Student: Which surface of the target does this nanobody cover?

Tutor: The target is a MarR family transcriptional regulator, and the binder covers a mostly helical patch that runs out to its C-terminus. All structures and shifts in binding discussed here come from computation, not measurement.

Student: The target sequence is: MIKLKRVYLDAEEEDGFRILVDRLWPRGISKEKAHLDLWLKEIAPSNEARKAFDHVPERFASFAKKYQQELSFEEEKTRAVSELTQLMKEHPVITFVYGAKNEHQNHAVVLKEFIEKEVYK

The starting nanobody is: DVQLVESGGGLVQAGGSLRLSCAASGFTFSDYHNYWGRQAPGKGREWVSGITSITGITYYADSVKGRFTISRDNAKNTLYLQMNNLKPEDTALYYCARKDIGNGGKDYWGQGTQVTVSS

Here is the predicted structure of the unmutated complex.
């Protein structure tokens, strides 16, 4: 099971294994407060993809497609996806933790969809 | 064992078309992400186009978008690249590849097929 949660919300036991999926550390939060089990920055969108999106809602579909391409074919990202799939075998619940304000249009949503549709089940 | 064999390359005039094929043995294409890459003389390898394993979503490099079409025939275990409106800068050795996302994203490549576009 994959859950999504903003890093600024309190960690809960139900979150299971907590993975930060941002390339850069989120502003204004300490490692103690974030309560992360792993920072997997290699799975985050490229700087190119992030800058092209620039949080503009009308660009989200294009961003999602670009990020899915990166997850599918870039060596750094495919290695990170492999690590994630191994963790999914070991942990019944994994939470993708992210900094973005828009809970519906962000890279963690795209990553969850990619894993569920392209990797497994 | 895993083998990828490309065919369909050749010499073509600018504006022309070619269809490349990649026959796979030792694995099923639809179980893996697949892509075409190319390497022009004196240049590094360039990713050209890919297709995802489960959903079959296609992706293209900006340099070929609108001109090239990747497809997969699961019954024939064959990957295709339809190349239209060819340009001299498309001249390269074209190779197909397999990527296993669940197994470390390891690439396996064929030997390639030469495409030469005359101006």
């Amino acid at each position: 099971m994959i859950k999504l949660k903003r890093v600024y919300l309190d960690a809960e036991e139900e979150d299971g294994f907590r993975i930060l999926v941002d390339r850069l550390w989120p502003r204004g939060i300490s490692k103690e407060k974030a309560h992360l089990d792993l920072w997997l920055k290699e799975i985050a969108p490229s700087n190119e993809a992030r800058k092209a999106f620039d949080h503009v809602p009308e660009r989200f579909a294009s961003f999602a497609k670009k990020y899915q391409q990166e997850l599918s074919f870039e060596e750094e990202k495919t290695r990170a996806v492999s690590e994630l799939t191994q963790l999914m075998k070991e942990h019944p619940v994994i939470t993708f933790v992210y900094g973005a304000k828009n809970e519906h249009q962000n890279h963690a949503v795209v990553l969850k969809e990619f894993i569920e549709k392209e990797v497994y089940k | 064992d895993v083998q990828l064999v490309e065919s369909g390359g050749g010499l073509v005039q600018a504006g022309g078309s070619l269809r490349l094929s990649c026959a796979a043995s030792g694995f099923t294409f639809s179980d893996y992400h697949n892509y075409w890459g190319r390497q022009a003389p004196g240049k590094g390898r360039e990713w050209v186009s890919g297709i995802t394993s489960i959903t079959g979503i296609t992706y293209y490099a900006d340099s070929v978008k609108g001109r090239f079409t990747i497809s997969r025939d699961n019954a024939k275990n064959t990957l295709y690249l339809q190349m239209n409106n060819l340009k001299p800068e498309d001249t390269a050795l074209y190779y197909c590849a397999r990527k296993d996302i669940g197994n470390g994203g390891k690439d396996y490549w064929g030997q390639g097929t030469q495409v030469t576009v005359s101006s």

Numbering is sequential along each chain, with no antibody scheme. Each variant is compared with the best design so far, the reference. In the binder's CDR2, T55 lies against target E118 and hydrogen-bonds to it. What does T55->W do?

Tutor: Predicted binding is greatly reduced, and no reliable bound arrangement emerges. Tryptophan removes the hydroxyl and is probably too bulky here.

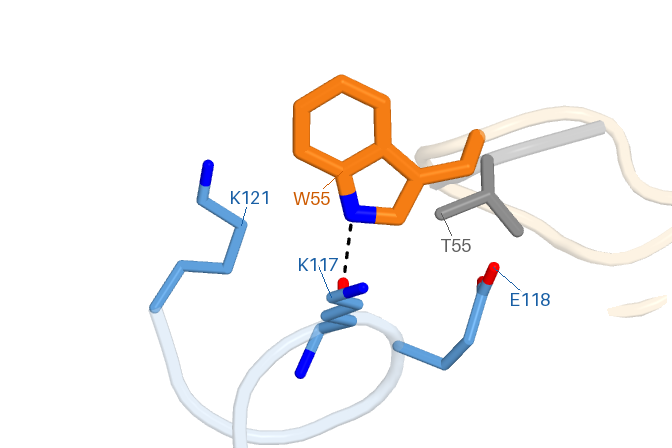
Binder T55->W near target K117, E118 and K121, with the old side chain gray, the new one orange and target residues blue. The close-ups each come from a single predicted structure, whose polar contacts are dashed; the text goes by what most predictions agree on, which may be fewer bonds.

Student: In CDR1, H33 rests on target S72 and F73, while N34 only grazes F73. What about H33->S with N34->M?

Tutor: Predicted binding is essentially unchanged. S33 still meets F73, and binder T52 trades its E118 contacts for F73. The histidine ring seems dispensable, but neither change is kept.

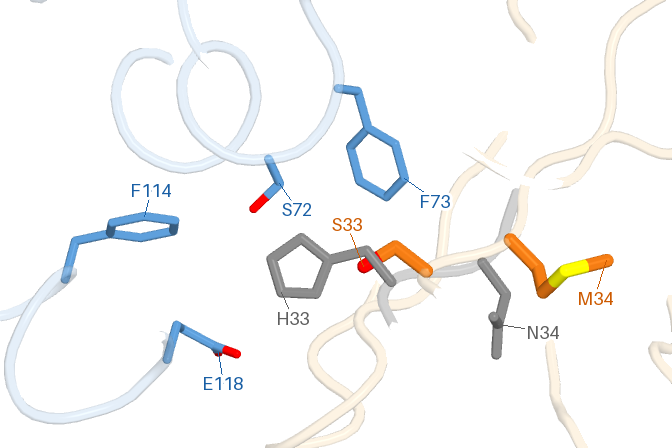
Binder H33->S and N34->M near target S72, F73, F114 and E118.

Student: Suppose H33->Q comes with K99->A, removing a CDR3 lysine that lies along target F73 and T78.

Tutor: The pair is computed to be unfavorable. Q33 keeps the histidine's contacts, whereas A99 only brushes target S72. Losing the long lysine chain is a plausible cause, though the changes are not separated.

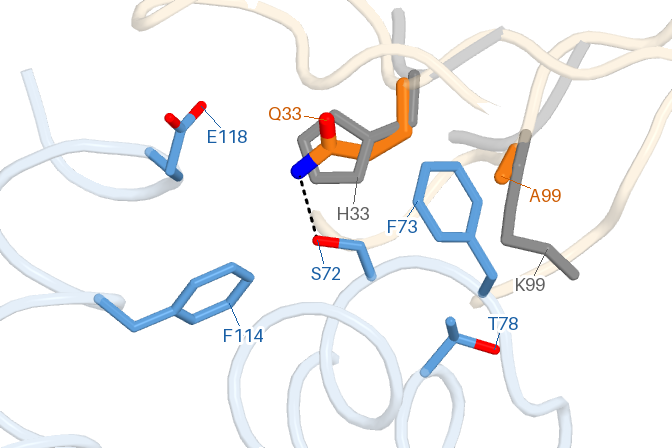
Binder H33->Q and K99->A near target S72, F73 and T78.

Student: And H33->Y with N34->M, again beside target S72 and F73?

Tutor: Predicted binding falls sharply, with no dependable placement of the binder. M34 is tolerated alongside S33, so tyrosine is implicated, perhaps because its larger ring crowds F73.

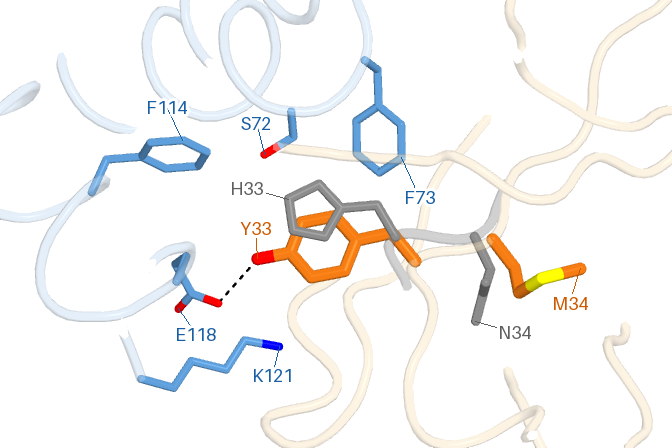
Binder H33->Y and N34->M near target S72, F73, F114 and E118.

Student: Y59 in CDR2 spans target K65, Q68, Q69 and F73. How does Y59->T fare?

Tutor: It is computed to be strongly unfavorable, and the complex becomes uncertain. Threonine presumably cannot cover the stretch of helix that the flat aromatic ring does.

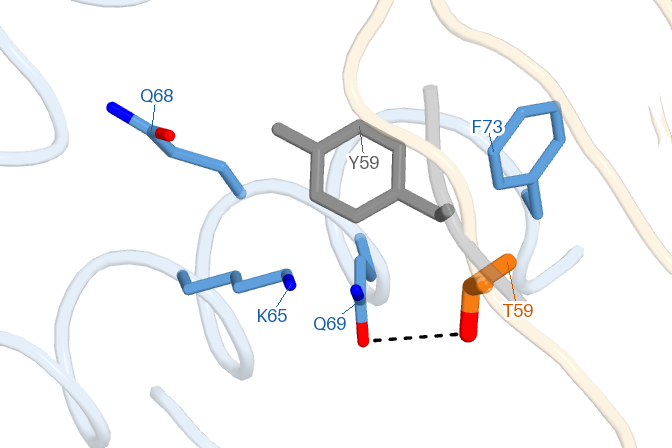
Binder Y59->T near target K65, Q68, Q69 and F73.

Student: S53, also in CDR2, hardly reaches target E118. What happens with S53->R?

Tutor: Predicted binding is greatly improved, and this becomes the reference. R53 hydrogen-bonds to the backbone of target E118 and V119. Carbonyls at a helix's end are often exposed, which likely suits a long, positive hydrogen-bond donor. The gain comes despite binder I101 losing contact with target S72, T78 and V81.

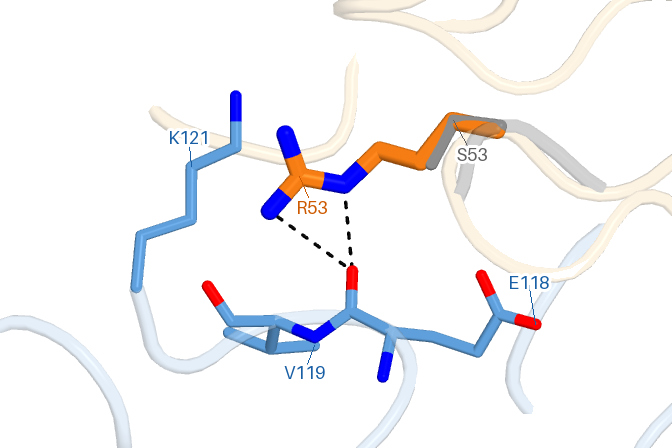
Binder S53->R near target E118, V119 and K121.

Student: With R53 in place, what if the lysine on target F73 and T78 is replaced, K99->Y?

Tutor: Predicted binding is much reduced. Y99 touches and hydrogen-bonds to T78 but leaves F73, while binder I101 gains contacts. Those additions apparently cannot replace the lysine's flexible fit or its charge.

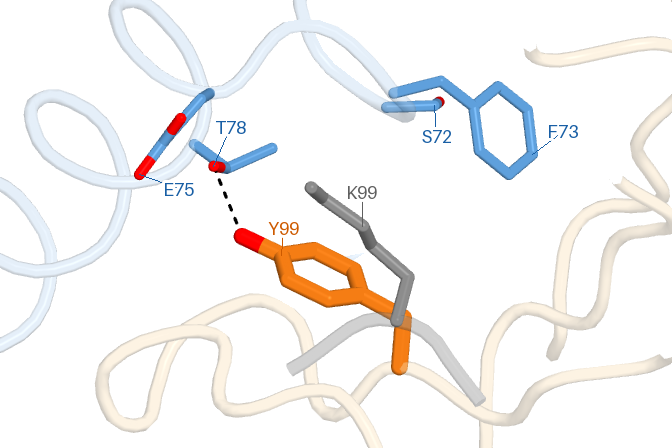
Binder K99->Y near target S72, F73, E75 and T78.

Student: Binder N34 skims target F73, and the backbone of G102 in CDR3 hydrogen-bonds to target S82. What of N34->Y with G102->Q?

Tutor: The pair is computed to be about neutral and is not kept. Y34 stays marginal, while Q102 retains the S82 bond and adds one to the backbone of target V119. That bond may merely replace one to water.

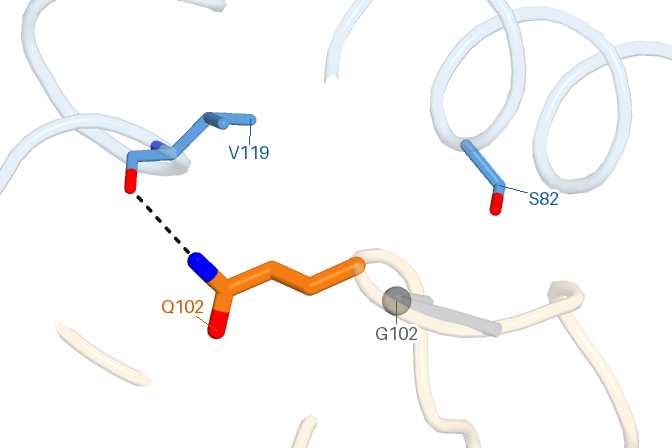
Binder G102->Q near target S82 and V119.

Student: In this reference, Y59 covers its helical patch and also hydrogen-bonds to target Q68. How does Y59->R compare?

Tutor: Predicted binding drops steeply, leaving no trustworthy model of the contacts. Together with the threonine variant, this suggests that neither length nor hydrogen bonding substitutes for the ring.

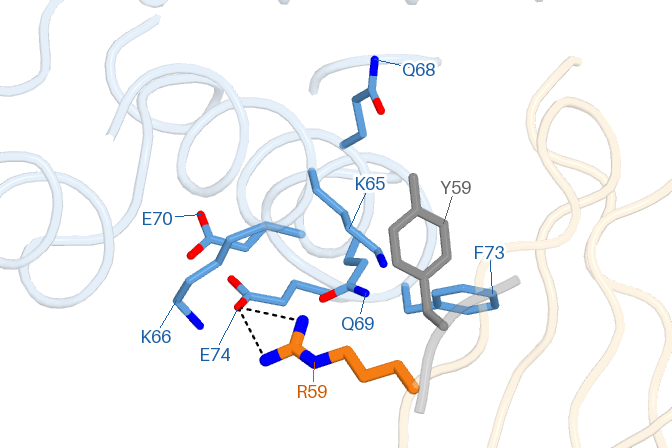
Binder Y59->R near target K65, Q68, Q69 and F73.

Student: What does H33->N do alone, where histidine leans on target S72 and F73?

Tutor: It leaves predicted binding about level, so H33 stays. N33 touches F73 and hydrogen-bonds to the S72 backbone, while binder I54 loses a backbone bond to target E118. Gains and losses may cancel.

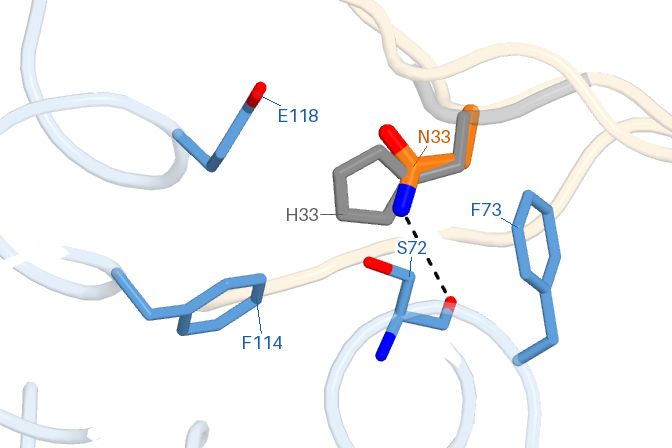
Binder H33->N near target S72, F73, F114 and E118.

Student: Besides that backbone bond, I54 in CDR2 rests against target E118 and K121. What about I54->N with G102->L, at the glycine bonded to target S82?

Tutor: Together they are computed to be favorable, and both enter the reference. N54 keeps the E118 contacts and adds hydrogen bonds to the backbone of target K117, E118 and Y120. L102 keeps the S82 bond and meets target V119. An amide plausibly suits exposed backbone, and leucine a nonpolar neighbor, but neither can be credited alone.

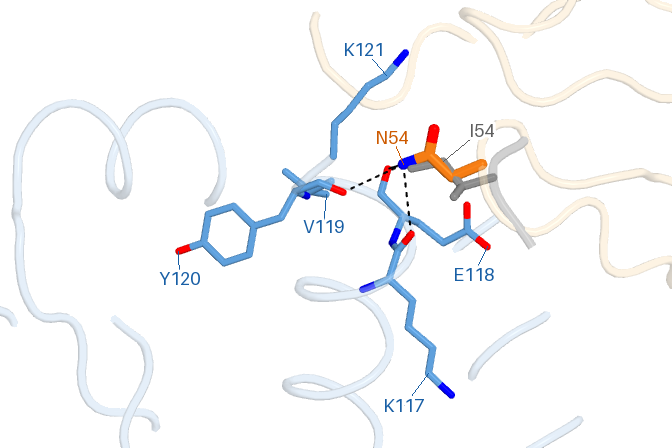
Binder I54->N near target K117, E118, V119, Y120 and K121.

Student: K99 still contacts target F73 and T78, and the G104 backbone in CDR3 bonds to target S82. What follows from K99->T with G104->Y?

Tutor: Predicted binding is reduced. T99 reaches only T78, and Y104 keeps the S82 bond. Binder R53 and L102 lose their bonds to V119 and S82, respectively. Every replacement of K99 gives up its F73 contact, a possible common cause, though Y104 may contribute here.

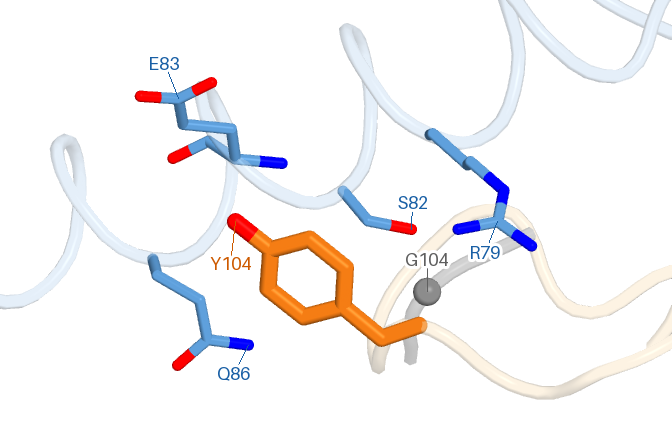
Binder G104->Y near target R79, S82, E83 and Q86.

Student: R53 bonds to the backbone of target E118 and V119. And R53->F?

Tutor: That change is computed to be unfavorable. F53 lies against target E118 and K121, but its ring cannot donate those hydrogen bonds, which probably matter more than filling space.

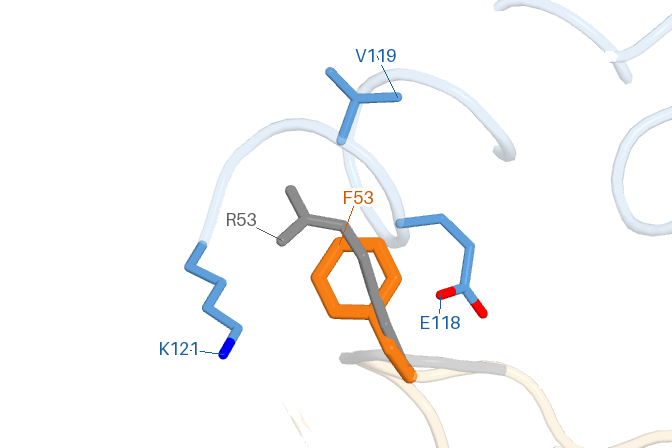
Binder R53->F near target E118, V119 and K121.

Student: I57 in CDR2 makes no lasting contact with the target. What does I57->A do?

Tutor: Predicted binding is improved, and A57 joins the reference. It only grazes target E118, so its own contacts do not explain the result. The backbones of binder T55 and T58 gain hydrogen bonds to target E118 and K65, respectively, while L102 leaves V119. A smaller side chain may let the loop settle closer.

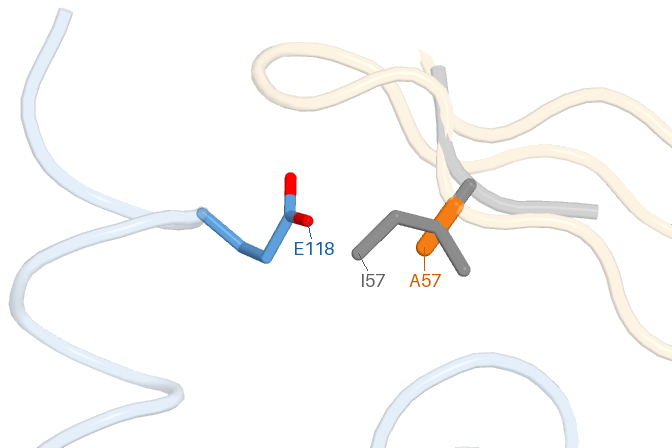
Binder I57->A near target E118.

Student: N103 in CDR3 lightly touches target S82. How about N103->Q?

Tutor: There is no appreciable shift in predicted binding, and N103 stays. Q103 is just as peripheral, so the longer amide seems to add nothing.

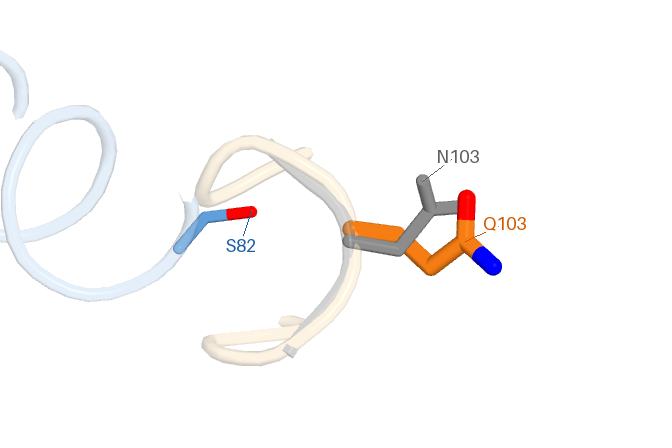
Binder N103->Q near target S82.

Student: G50 in CDR2 has only faint contact with target F73. What happens with G50->Y?

Tutor: It is computed to be highly unfavorable, and no convincing complex forms. With binder Y35, W47 and Y59 already around F73, there is probably no room for another ring.

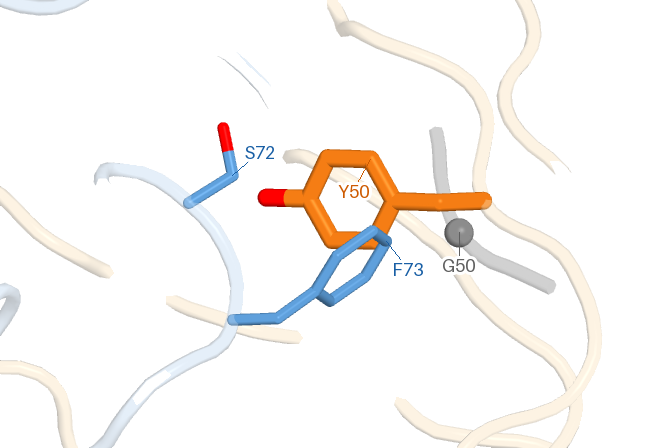
Binder G50->Y near target S72 and F73.

Student: Which design is best overall?

Tutor: The one carrying S53->R, I54->N, I57->A and G102->L, whose predicted binding is greatly improved over the start, with a confidently modelled interface. Its sequence is: DVQLVESGGGLVQAGGSLRLSCAASGFTFSDYHNYWGRQAPGKGREWVSGITRNTGATYYADSVKGRFTISRDNAKNTLYLQMNNLKPEDTALYYCARKDILNGGKDYWGQGTQVTVSS

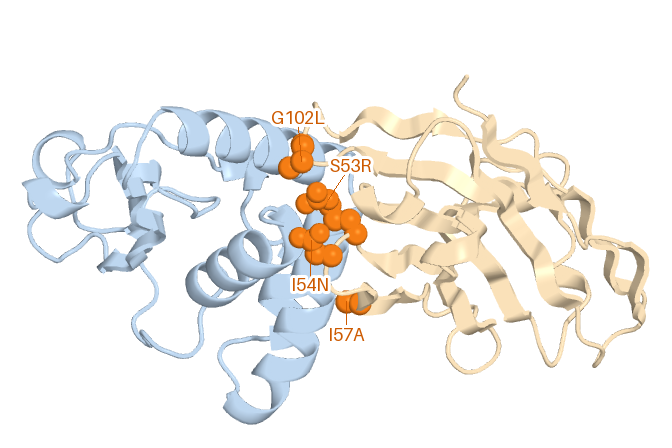
The final complex, with the target pale blue, the binder pale orange and side chains that differ from the start as orange spheres.

Student: So what does this target want from a binder?

Tutor: The predictions favor two main contact regions. Around target F73 and its helix, binder Y35, W47 and Y59 supply aromatic surface, and K99 a long, flexible chain. At target K117 through Y120, they favor hydrogen-bond donors: R53 and N54 for the exposed backbone, with the small hydroxyl side chains of T52 and T55 at E118. Alanine is preferred to isoleucine at binder position 57, and the CDR3 backbone holds target S82, with L102 against T85.

Binder position 33 tolerates serine or asparagine, and positions 34 and 103 appear permissive. The predictions argue against large aromatic side chains at 33, 50 and 55, against trading the hydrogen bonds of R53 for nonpolar contact, and against replacing Y59 or K99.